Changing a minibinder against a Rubrobacter enzyme

The target is 2-C-methyl-D-erythritol 2,4-cyclodiphosphate synthase from Rubrobacter xylanophilus.

Target sequence: MGGYRVGLGVDVHAFADPAEGRQLVLGGVRIPSERGLRGHSDADVLAHAVTDALLGAAGLEDIGHYFPDTDERFRDADSIWLLREARRIVGGGWEVVNVDAVVICERPRIREHREKMRENLAAALGVEASRVSVRGTTSERLGFTGRGEGIAAQAVCLLERAVGT

Starting binder sequence: HHHDDDDDDDDDRRRRRILAAFYRLVFLANALGYLSAAEARRLIELAEILKRDPDNENAQREFEALAKKMGLDDDDIERLRRAFRRR

The two are predicted to dock like this:
């Protein structure tokens, strides 16, 4: 089998009503916000997209297959922990070369949190932070992200076949 | 005189940003299951038709239907119509 594989992950979460008191978490970072995202876990849309990119690169099932919303073990789960578990499922036959991820939202701005997001994601993947890129973009006020109804994320992950042991 | 080149570049950049955001949203809509692959391809094809023939009423109606299916509202559609027209 070839030496490189690429995976793509996408995810979206709607903002929760502020009255629900949900914390906004992106890339394992709590970001000050009037609203958090809806979901069974901590709804970390960035971590989820990276998780799906990793699993996809390995030719495996998606995040919902391994961490179903119906499983009580994952209620309120830390999505960085879920990513670490996905890395274990992928196994040592693959090395993570890099991840490139984009957070799509009008607000919040993520620039000041980007370095910590990179560190959290890289640690979960078992790589140095220099192998992870996180950027923010808007949808130019188009669509649901442009109306401030939710946040989307995209990620790609490149795996390289590990050289023997 | 190079002022025209700079102005055209700024207008083109703004128009390209709006269109890039649209294409990203089409991609997301397909990846998340809101549009089939065929619907996403058709929507992109309709955008190209409307760039060449902005007064094509049949293409406009079909574009609006698919755009609304992926969650664009009337204001979004009007902004895209303007971006399809070079001005």
């Amino acid at each position: 089998m070839g030496g490189y594989r690429v995976g793509l992950g996408v995810d979206v979460h709607a903002f929760a009503d502020p009255a629900e008191g949900r914390q906004l978490v992106l890339g394992g970072v709590r970001i000050p916000s009037e609203r958090g995202l809806r979901g069974h876990s901590d709804a970390d849309v960035l971590a989820h997209a990276v998780t799906d990119a990793l699993l996809g690169a390995a030719g495996l099932e998606d995040i919902g297959h391994y961490f179903p919303d119906t499983d009580e073990r994952f209620r309120d789960a830390d999505s960085i922990w879920l990513l670490r578990e996905a890395r274990r499922i992928v196994g040592g036959g693959w090395e993570v070369v890099n991840v490139d991820a984009v957070v799509i939202c009008e607000r919040p701005r993520i620039r000041e949190h980007r370095e910590k997001m990179r560190e959290n994601l890289a640690a979960a993947l078992g790589v140095e932070a220099s192998r992870v890129s996180v950027r923010g973009t808007t949808s130019e006020r188009l669509g649901f992200t442009g109306r401030g109804e939710g946040i989307a994320a995209q990620a790609v992950c490149l795996l390289e076949r590990a050289v023997g042991t | 005189h190079h002022h025209d080149d700079d102005d055209d570049d700024d207008d083109d950049r703004r128009r390209r940003r709006i269109l890039a955001a649209f294409y990203r949203l089409v991609f997301l809509a397909n990846a998340l299951g809101y549009l089939s692959a065929a619907e996403a391809r058709r929507l992109i094809e309709l955008a190209e038709i409307l760039k060449r023939d902005p007064d094509n009423e049949n293409a406009q109606r079909e574009f609006e239907a698919l755009a609304k299916k992926m969650g664009l509202d009337d204001d979004d559609i009007e902004r895209l119509r303007r971006a399809f027209r070079r001005r």

All structures and binding effects described here are predicted by computation, not measured.

What happens when the starting binder, the first baseline, takes the changes A31N and D73N?

Prediction: Binding is about the same, so the baseline stays. In the binder's first helix, Asn31 rests against target Val10 as alanine does. Neutralizing the loop residue Asp73 removes its salt bridge to target Arg147, which suggests that this bridge is dispensable.

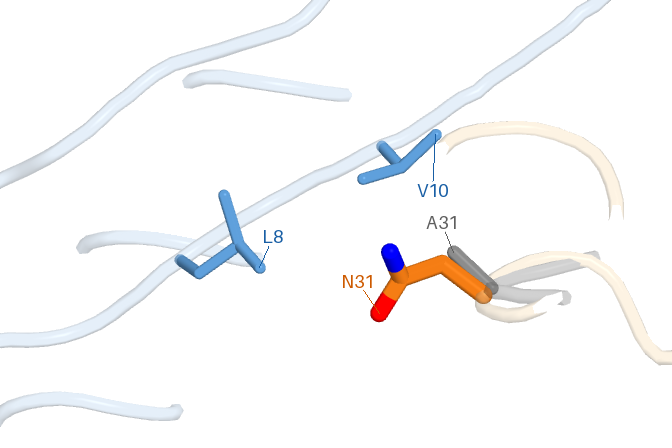
A31N beside target Leu8 and Val10, with the old side chain in gray, the new one in orange and target residues in blue. These views use one predicted model apiece and draw its polar contacts as dashes; the text goes by what most predictions agree on, which may be fewer bonds.

How do F27L, L32A and Y34Q affect binding?

Prediction: They weaken it greatly, and no reliable complex emerges. In the baseline, Phe27 lies against target Leu8 and Gln154, Leu32 covers target Val10 and Val12, and Tyr34 grazes that same Val12. Shrinking Leu32 may uncover the hydrophobic valines, though the three effects cannot be separated.

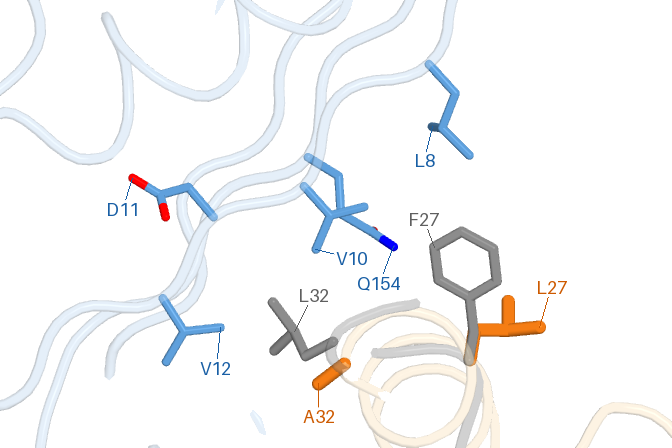
F27L and L32A with target Leu8, Val10, Val12 and Gln154.

What if F27Q accompanies A31N and D73N?

Prediction: This candidate binds better and becomes the baseline. Gln27 only brushes target Gln154, while Asn31 now hydrogen-bonds to it and contacts target Leu8 and Val10. Binder Arg24 leaves target Ile104 and Gln154 to hydrogen-bond with Thr137 and the Thr138 backbone, and binder Leu28 gains target Ala152. Since the other two changes are neutral as a pair, F27Q makes the difference in this setting, perhaps because removing the ring lets its neighbors settle.

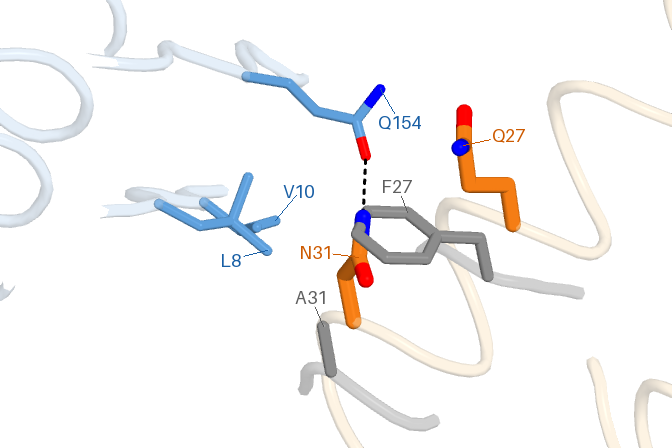
A31N and F27Q with target Leu8, Val10 and Gln154.

What comes of R24P, L32I and L72M?

Prediction: The effect is strongly negative, and the binder cannot be placed with confidence. Proline cannot make Arg24's hydrogen bonds to target Thr137 and Thr138, and it tends to disrupt helices. That is a plausible cause, but reshaping Leu32 at the target valines, or the loop residue Leu72 near target Gly143, may contribute.

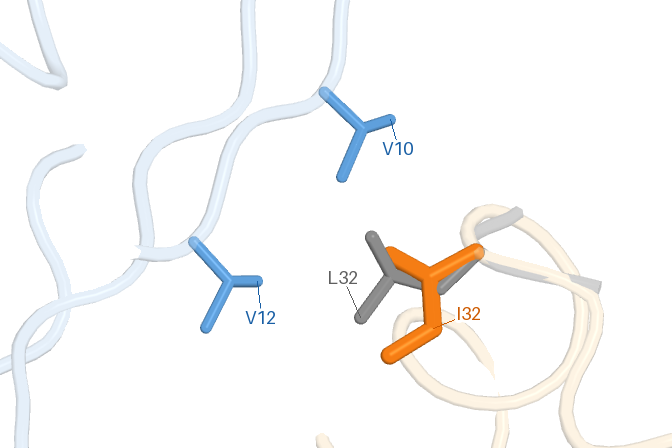
L32I beside target Val10 and Val12.

How does a candidate with L25V and R79K fare?

Prediction: It binds far worse, with no dependable bound structure. Baseline Leu25 nestles against target Ser139 and Leu142, while Arg79, in the fourth helix, hydrogen-bonds to the backbone of target Glu140. Both replacements keep the general chemistry but are shorter, so reach may matter.

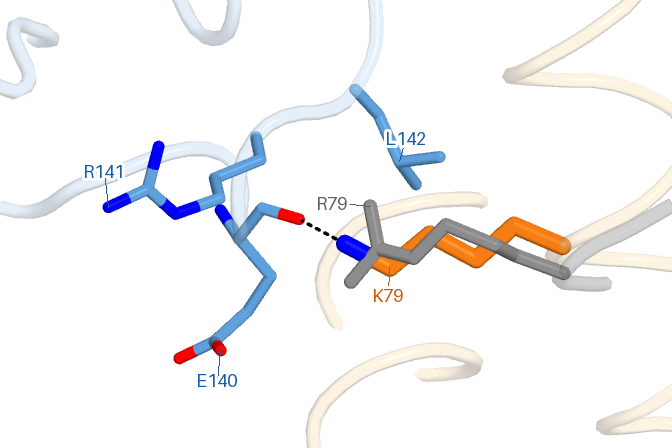
R79K with target Glu140, Arg141 and Leu142.

What is the effect of R24T, Q27T and D76W?

Prediction: Binding weakens sharply, leaving the binder's position uncertain. Asp76, in the fourth helix, normally touches target Leu142, hydrogen-bonds to the Gly143 backbone and pairs with Arg147. Bulky, uncharged tryptophan seems ill suited to that role. Threonine is also probably too short to replace Arg24, while Gln27 has little contact to lose.

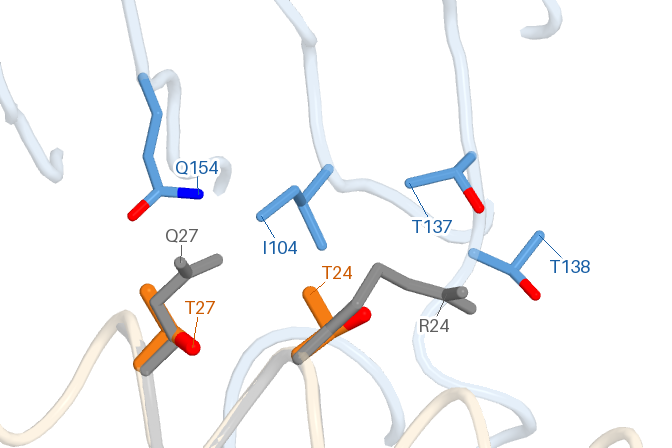
R24T and Q27T laid onto the baseline's pose, with target Ile104, Thr137, Thr138 and Gln154.

What do R14E and A21G do in the first helix?

Prediction: They strengthen binding, and both enter the baseline. Position 14 has no stable target contact before or after. Ala21 presses on target Ser139 and Glu140, whereas glycine only skims them and Leu142, and binder Arg24 gains a salt bridge to target Glu140. Removing the methyl group may make room for that pairing, although neither change is tested alone.

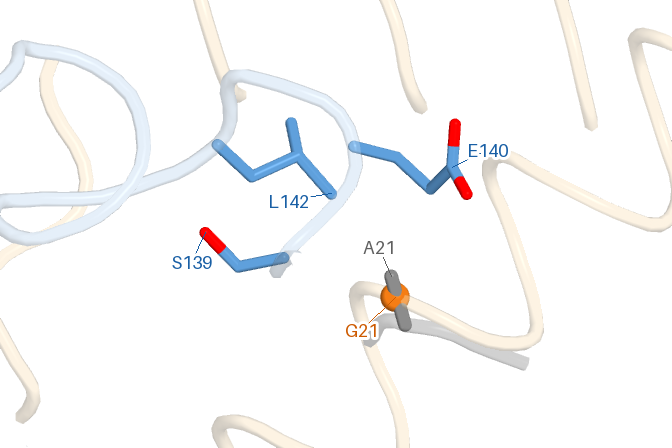
A21G with target Ser139, Glu140 and Leu142.

What about D12R, L43A and Q60F?

Prediction: The effect is positive, and this candidate becomes the baseline. These positions lie in the first, second and third helices, respectively, and none holds a lasting contact with the target in either form. The contacts do not explain the gain.

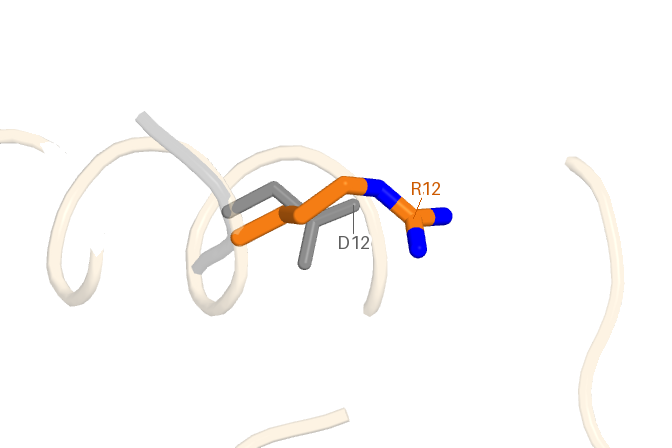
D12R, with no target residue near enough to be drawn.

How does the binder respond to D76V and R79D?

Prediction: It binds much worse and finds no convincing placement. Valine cannot reproduce Asp76's polar bonds to target Gly143 and Arg147. Aspartate at 79 cannot donate arginine's hydrogen bond to the backbone of target Glu140, and that residue's negative charge may repel it.

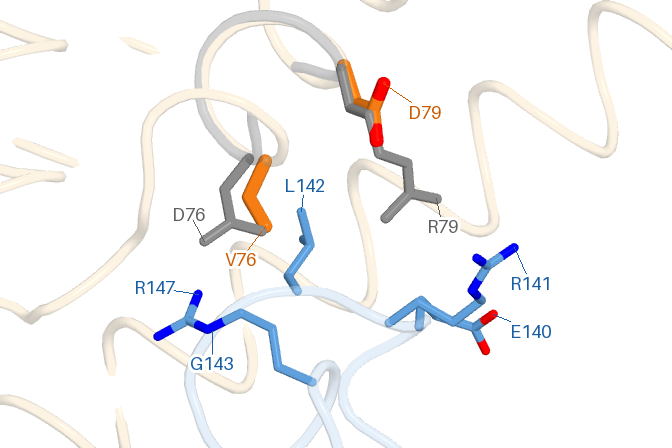
D76V and R79D laid onto the baseline's pose, with target Glu140, Leu142, Gly143 and Arg147.

What follows from the loop changes G71D, L72I and N73D?

Prediction: The effect is strongly negative. Both new aspartates form salt bridges with target Arg147, but Asp71 also sits near the like-charged target Glu149, and Ile72 loses leucine's contact with target Leu142. Repulsion and lost packing may outweigh the added bridges.

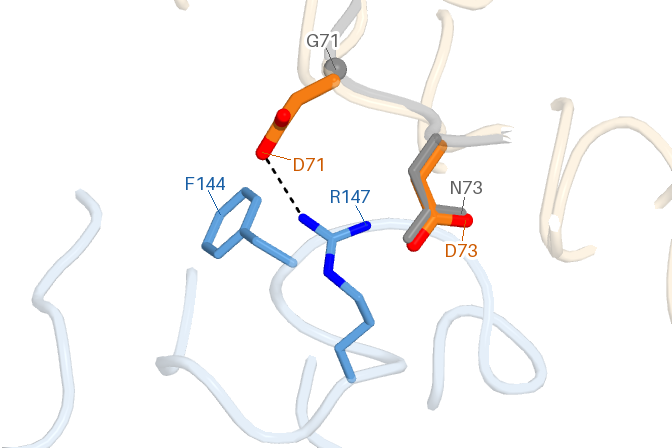
G71D and N73D with target Phe144 and Arg147.

Where do I18Y, L28A and R79M lead?

Prediction: Binding is much weaker, and the modelled complex is unreliable. In the current baseline, Leu28 fits against target Phe144, Ala152 and Gln154, a space alanine is unlikely to fill. Methionine cannot supply Arg79's hydrogen bond, and tyrosine adds bulk where Ile18 lightly meets target Glu140 and Leu142. Any of these could be responsible.

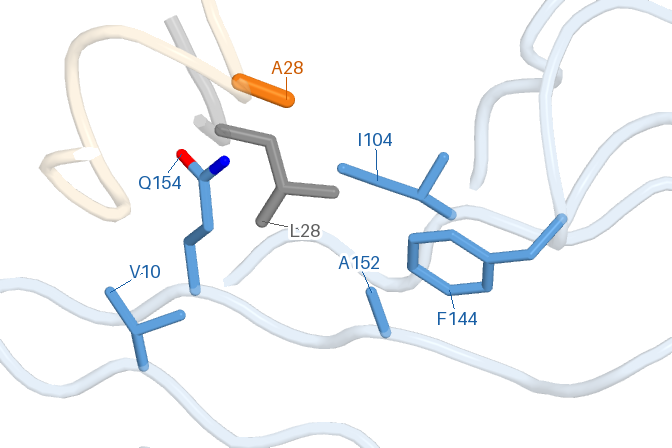
L28A with target residues including Phe144, Ala152 and Gln154.

How do G21A, L28I and N73D compare with the baseline?

Prediction: The candidate binds far worse. Ala21 and Asp73 recover their original contacts, but Ile28 keeps only target Gln154. Binder Arg24 returns to target Ile104 and Gln154, giving up its bonds to Thr137, Thr138 and Glu140. Both that shift and the poorer fit at 28 are plausible costs.

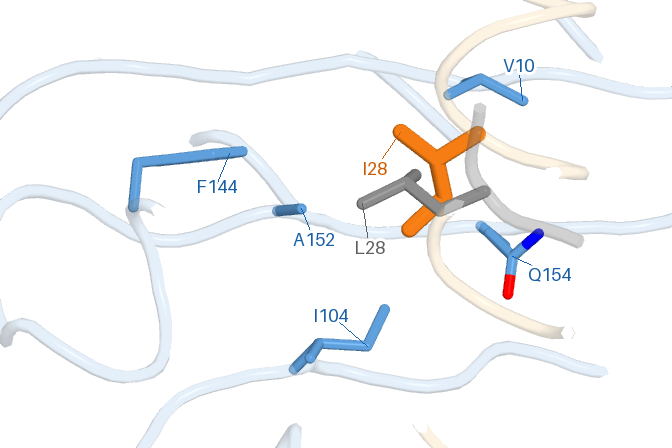
L28I with target residues including Ile104, Phe144, Ala152 and Gln154.

What if a candidate carries F22Y, L32S and R79A?

Prediction: The effect is strongly negative, and no trustworthy bound structure results. Small, polar serine is probably a poor substitute for Leu32 on target Val10 and Val12, and alanine cannot make Arg79's hydrogen bond to the backbone of target Glu140. Phe22, in the binder's first helix, has only a glancing contact with target Leu142, though its change cannot be ruled out as a cause.

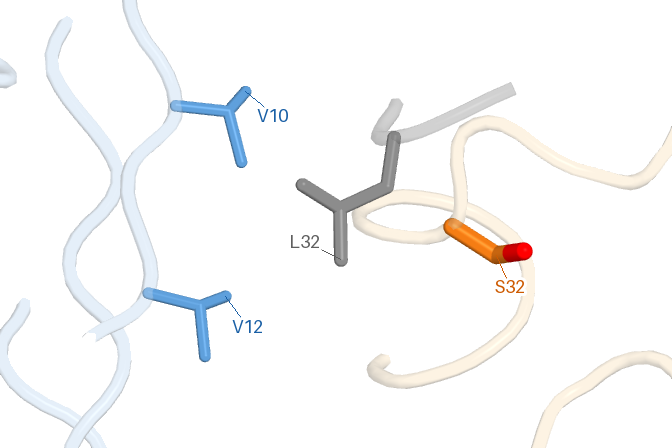
L32S laid onto the baseline's pose, with target Val10 and Val12.

What does pairing L28V with G71Q do?

Prediction: It weakens binding greatly. Val28 loses target Phe144 and Ala152, and Gln71 only grazes target Arg147. Binder Gln27 gains packing and a hydrogen bond with target Gln154, evidently too little to compensate. As with isoleucine, a side chain that branches next to the backbone seems unable to reach where leucine does.

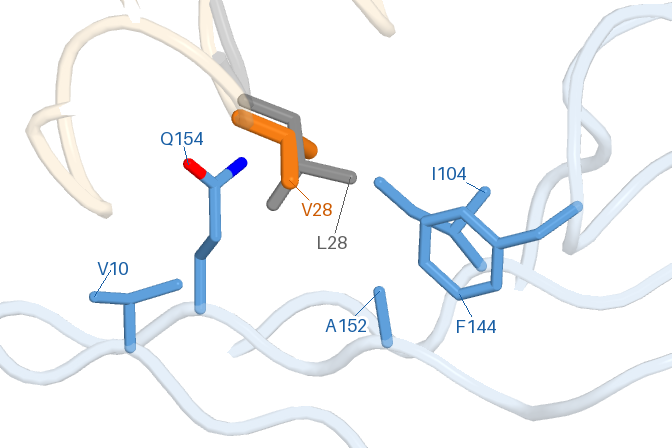
L28V with target residues including Phe144, Ala152 and Gln154.

What happens with I18V and L32K?

Prediction: The effect is large and negative. Val18 keeps the same faint contacts, and Lys32 still lies on target Val10 and Val12, so lost contacts offer no explanation. One likely cost is placing a charged side chain against a hydrophobic patch.

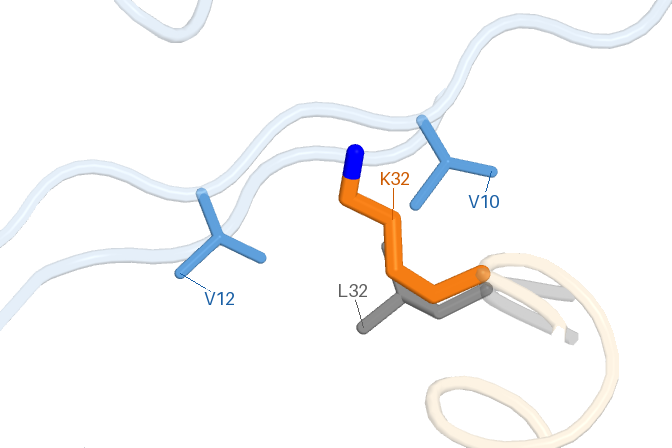
L32K beside target Val10 and Val12.

How do R24N, L32Y and R79K turn out?

Prediction: This candidate binds much worse. Asn24 preserves the hydrogen bonds to target Thr137 and Thr138 but lacks arginine's packing on Thr137 and salt bridge to Glu140. Tyr32 still covers the target valines, and Lys79 keeps the bond to the target Glu140 backbone while adding contact with Leu142. The visible losses are at position 24, though the other changes may share the blame.

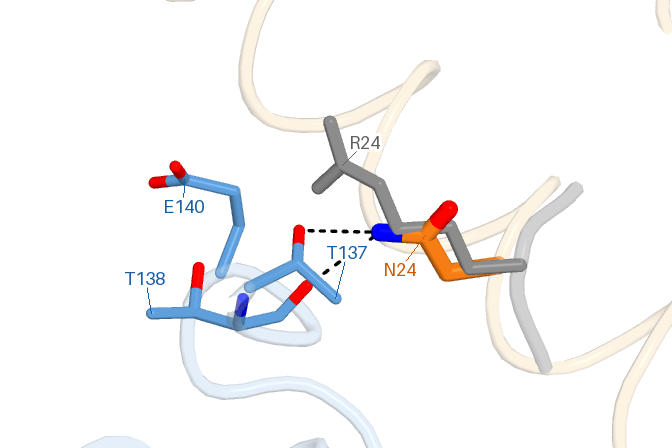
R24N with target Thr137, Thr138 and Glu140.

Which design comes out best overall?

It is the one carrying D12R, R14E, A21G, F27Q, A31N, L43A, Q60F and D73N. It is predicted to bind far better than the starting binder, with a confidently modelled interface.

Final binder sequence: HHHDDDDDDDDRRERRRILAGFYRLVQLANNLGYLSAAEARRAIELAEILKRDPDNENAFREFEALAKKMGLNDDDIERLRRAFRRR

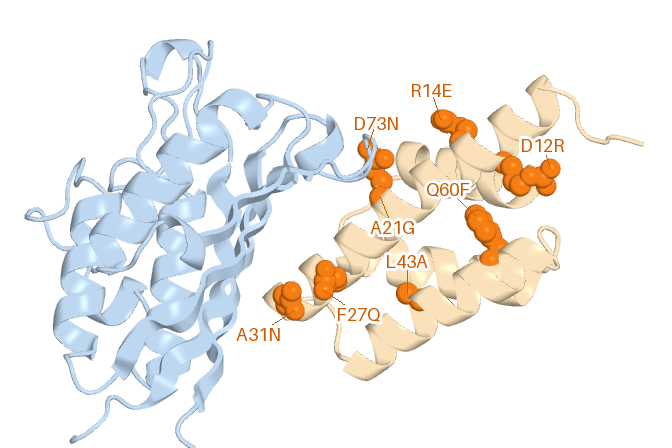
The whole final complex, with the target in pale blue, the binder in pale orange and side chains that differ from the start as orange spheres.

What does this target want from a binder?

The predictions favor a first helix that lays leucines on the target's hydrophobic patches: Leu25 on target Leu142, Leu28 on target Phe144 and Ala152, and Leu32 on target Val10 and Val12. Beside them, the long, positive Arg24 links target Thr137, Thr138 and Glu140, and the amide of Asn31 bonds to target Gln154. Glycine at 21 and glutamine at 27 appear to leave room for this arrangement. Further along the binder, Leu72 and Leu80 surround target Leu142, the acidic Asp76 engages target Gly143 and Arg147, and Arg79 bonds to the backbone of target Glu140, a residue that binder Arg17 also touches.

Candidates that shorten or reshape the interface leucines, put a charge at 32, or replace Arg24, Asp76 or Arg79 are all predicted to bind far worse, and extra loop salt bridges to target Arg147 show no benefit. Because the changes come in groups, these preferences for single positions remain inferences.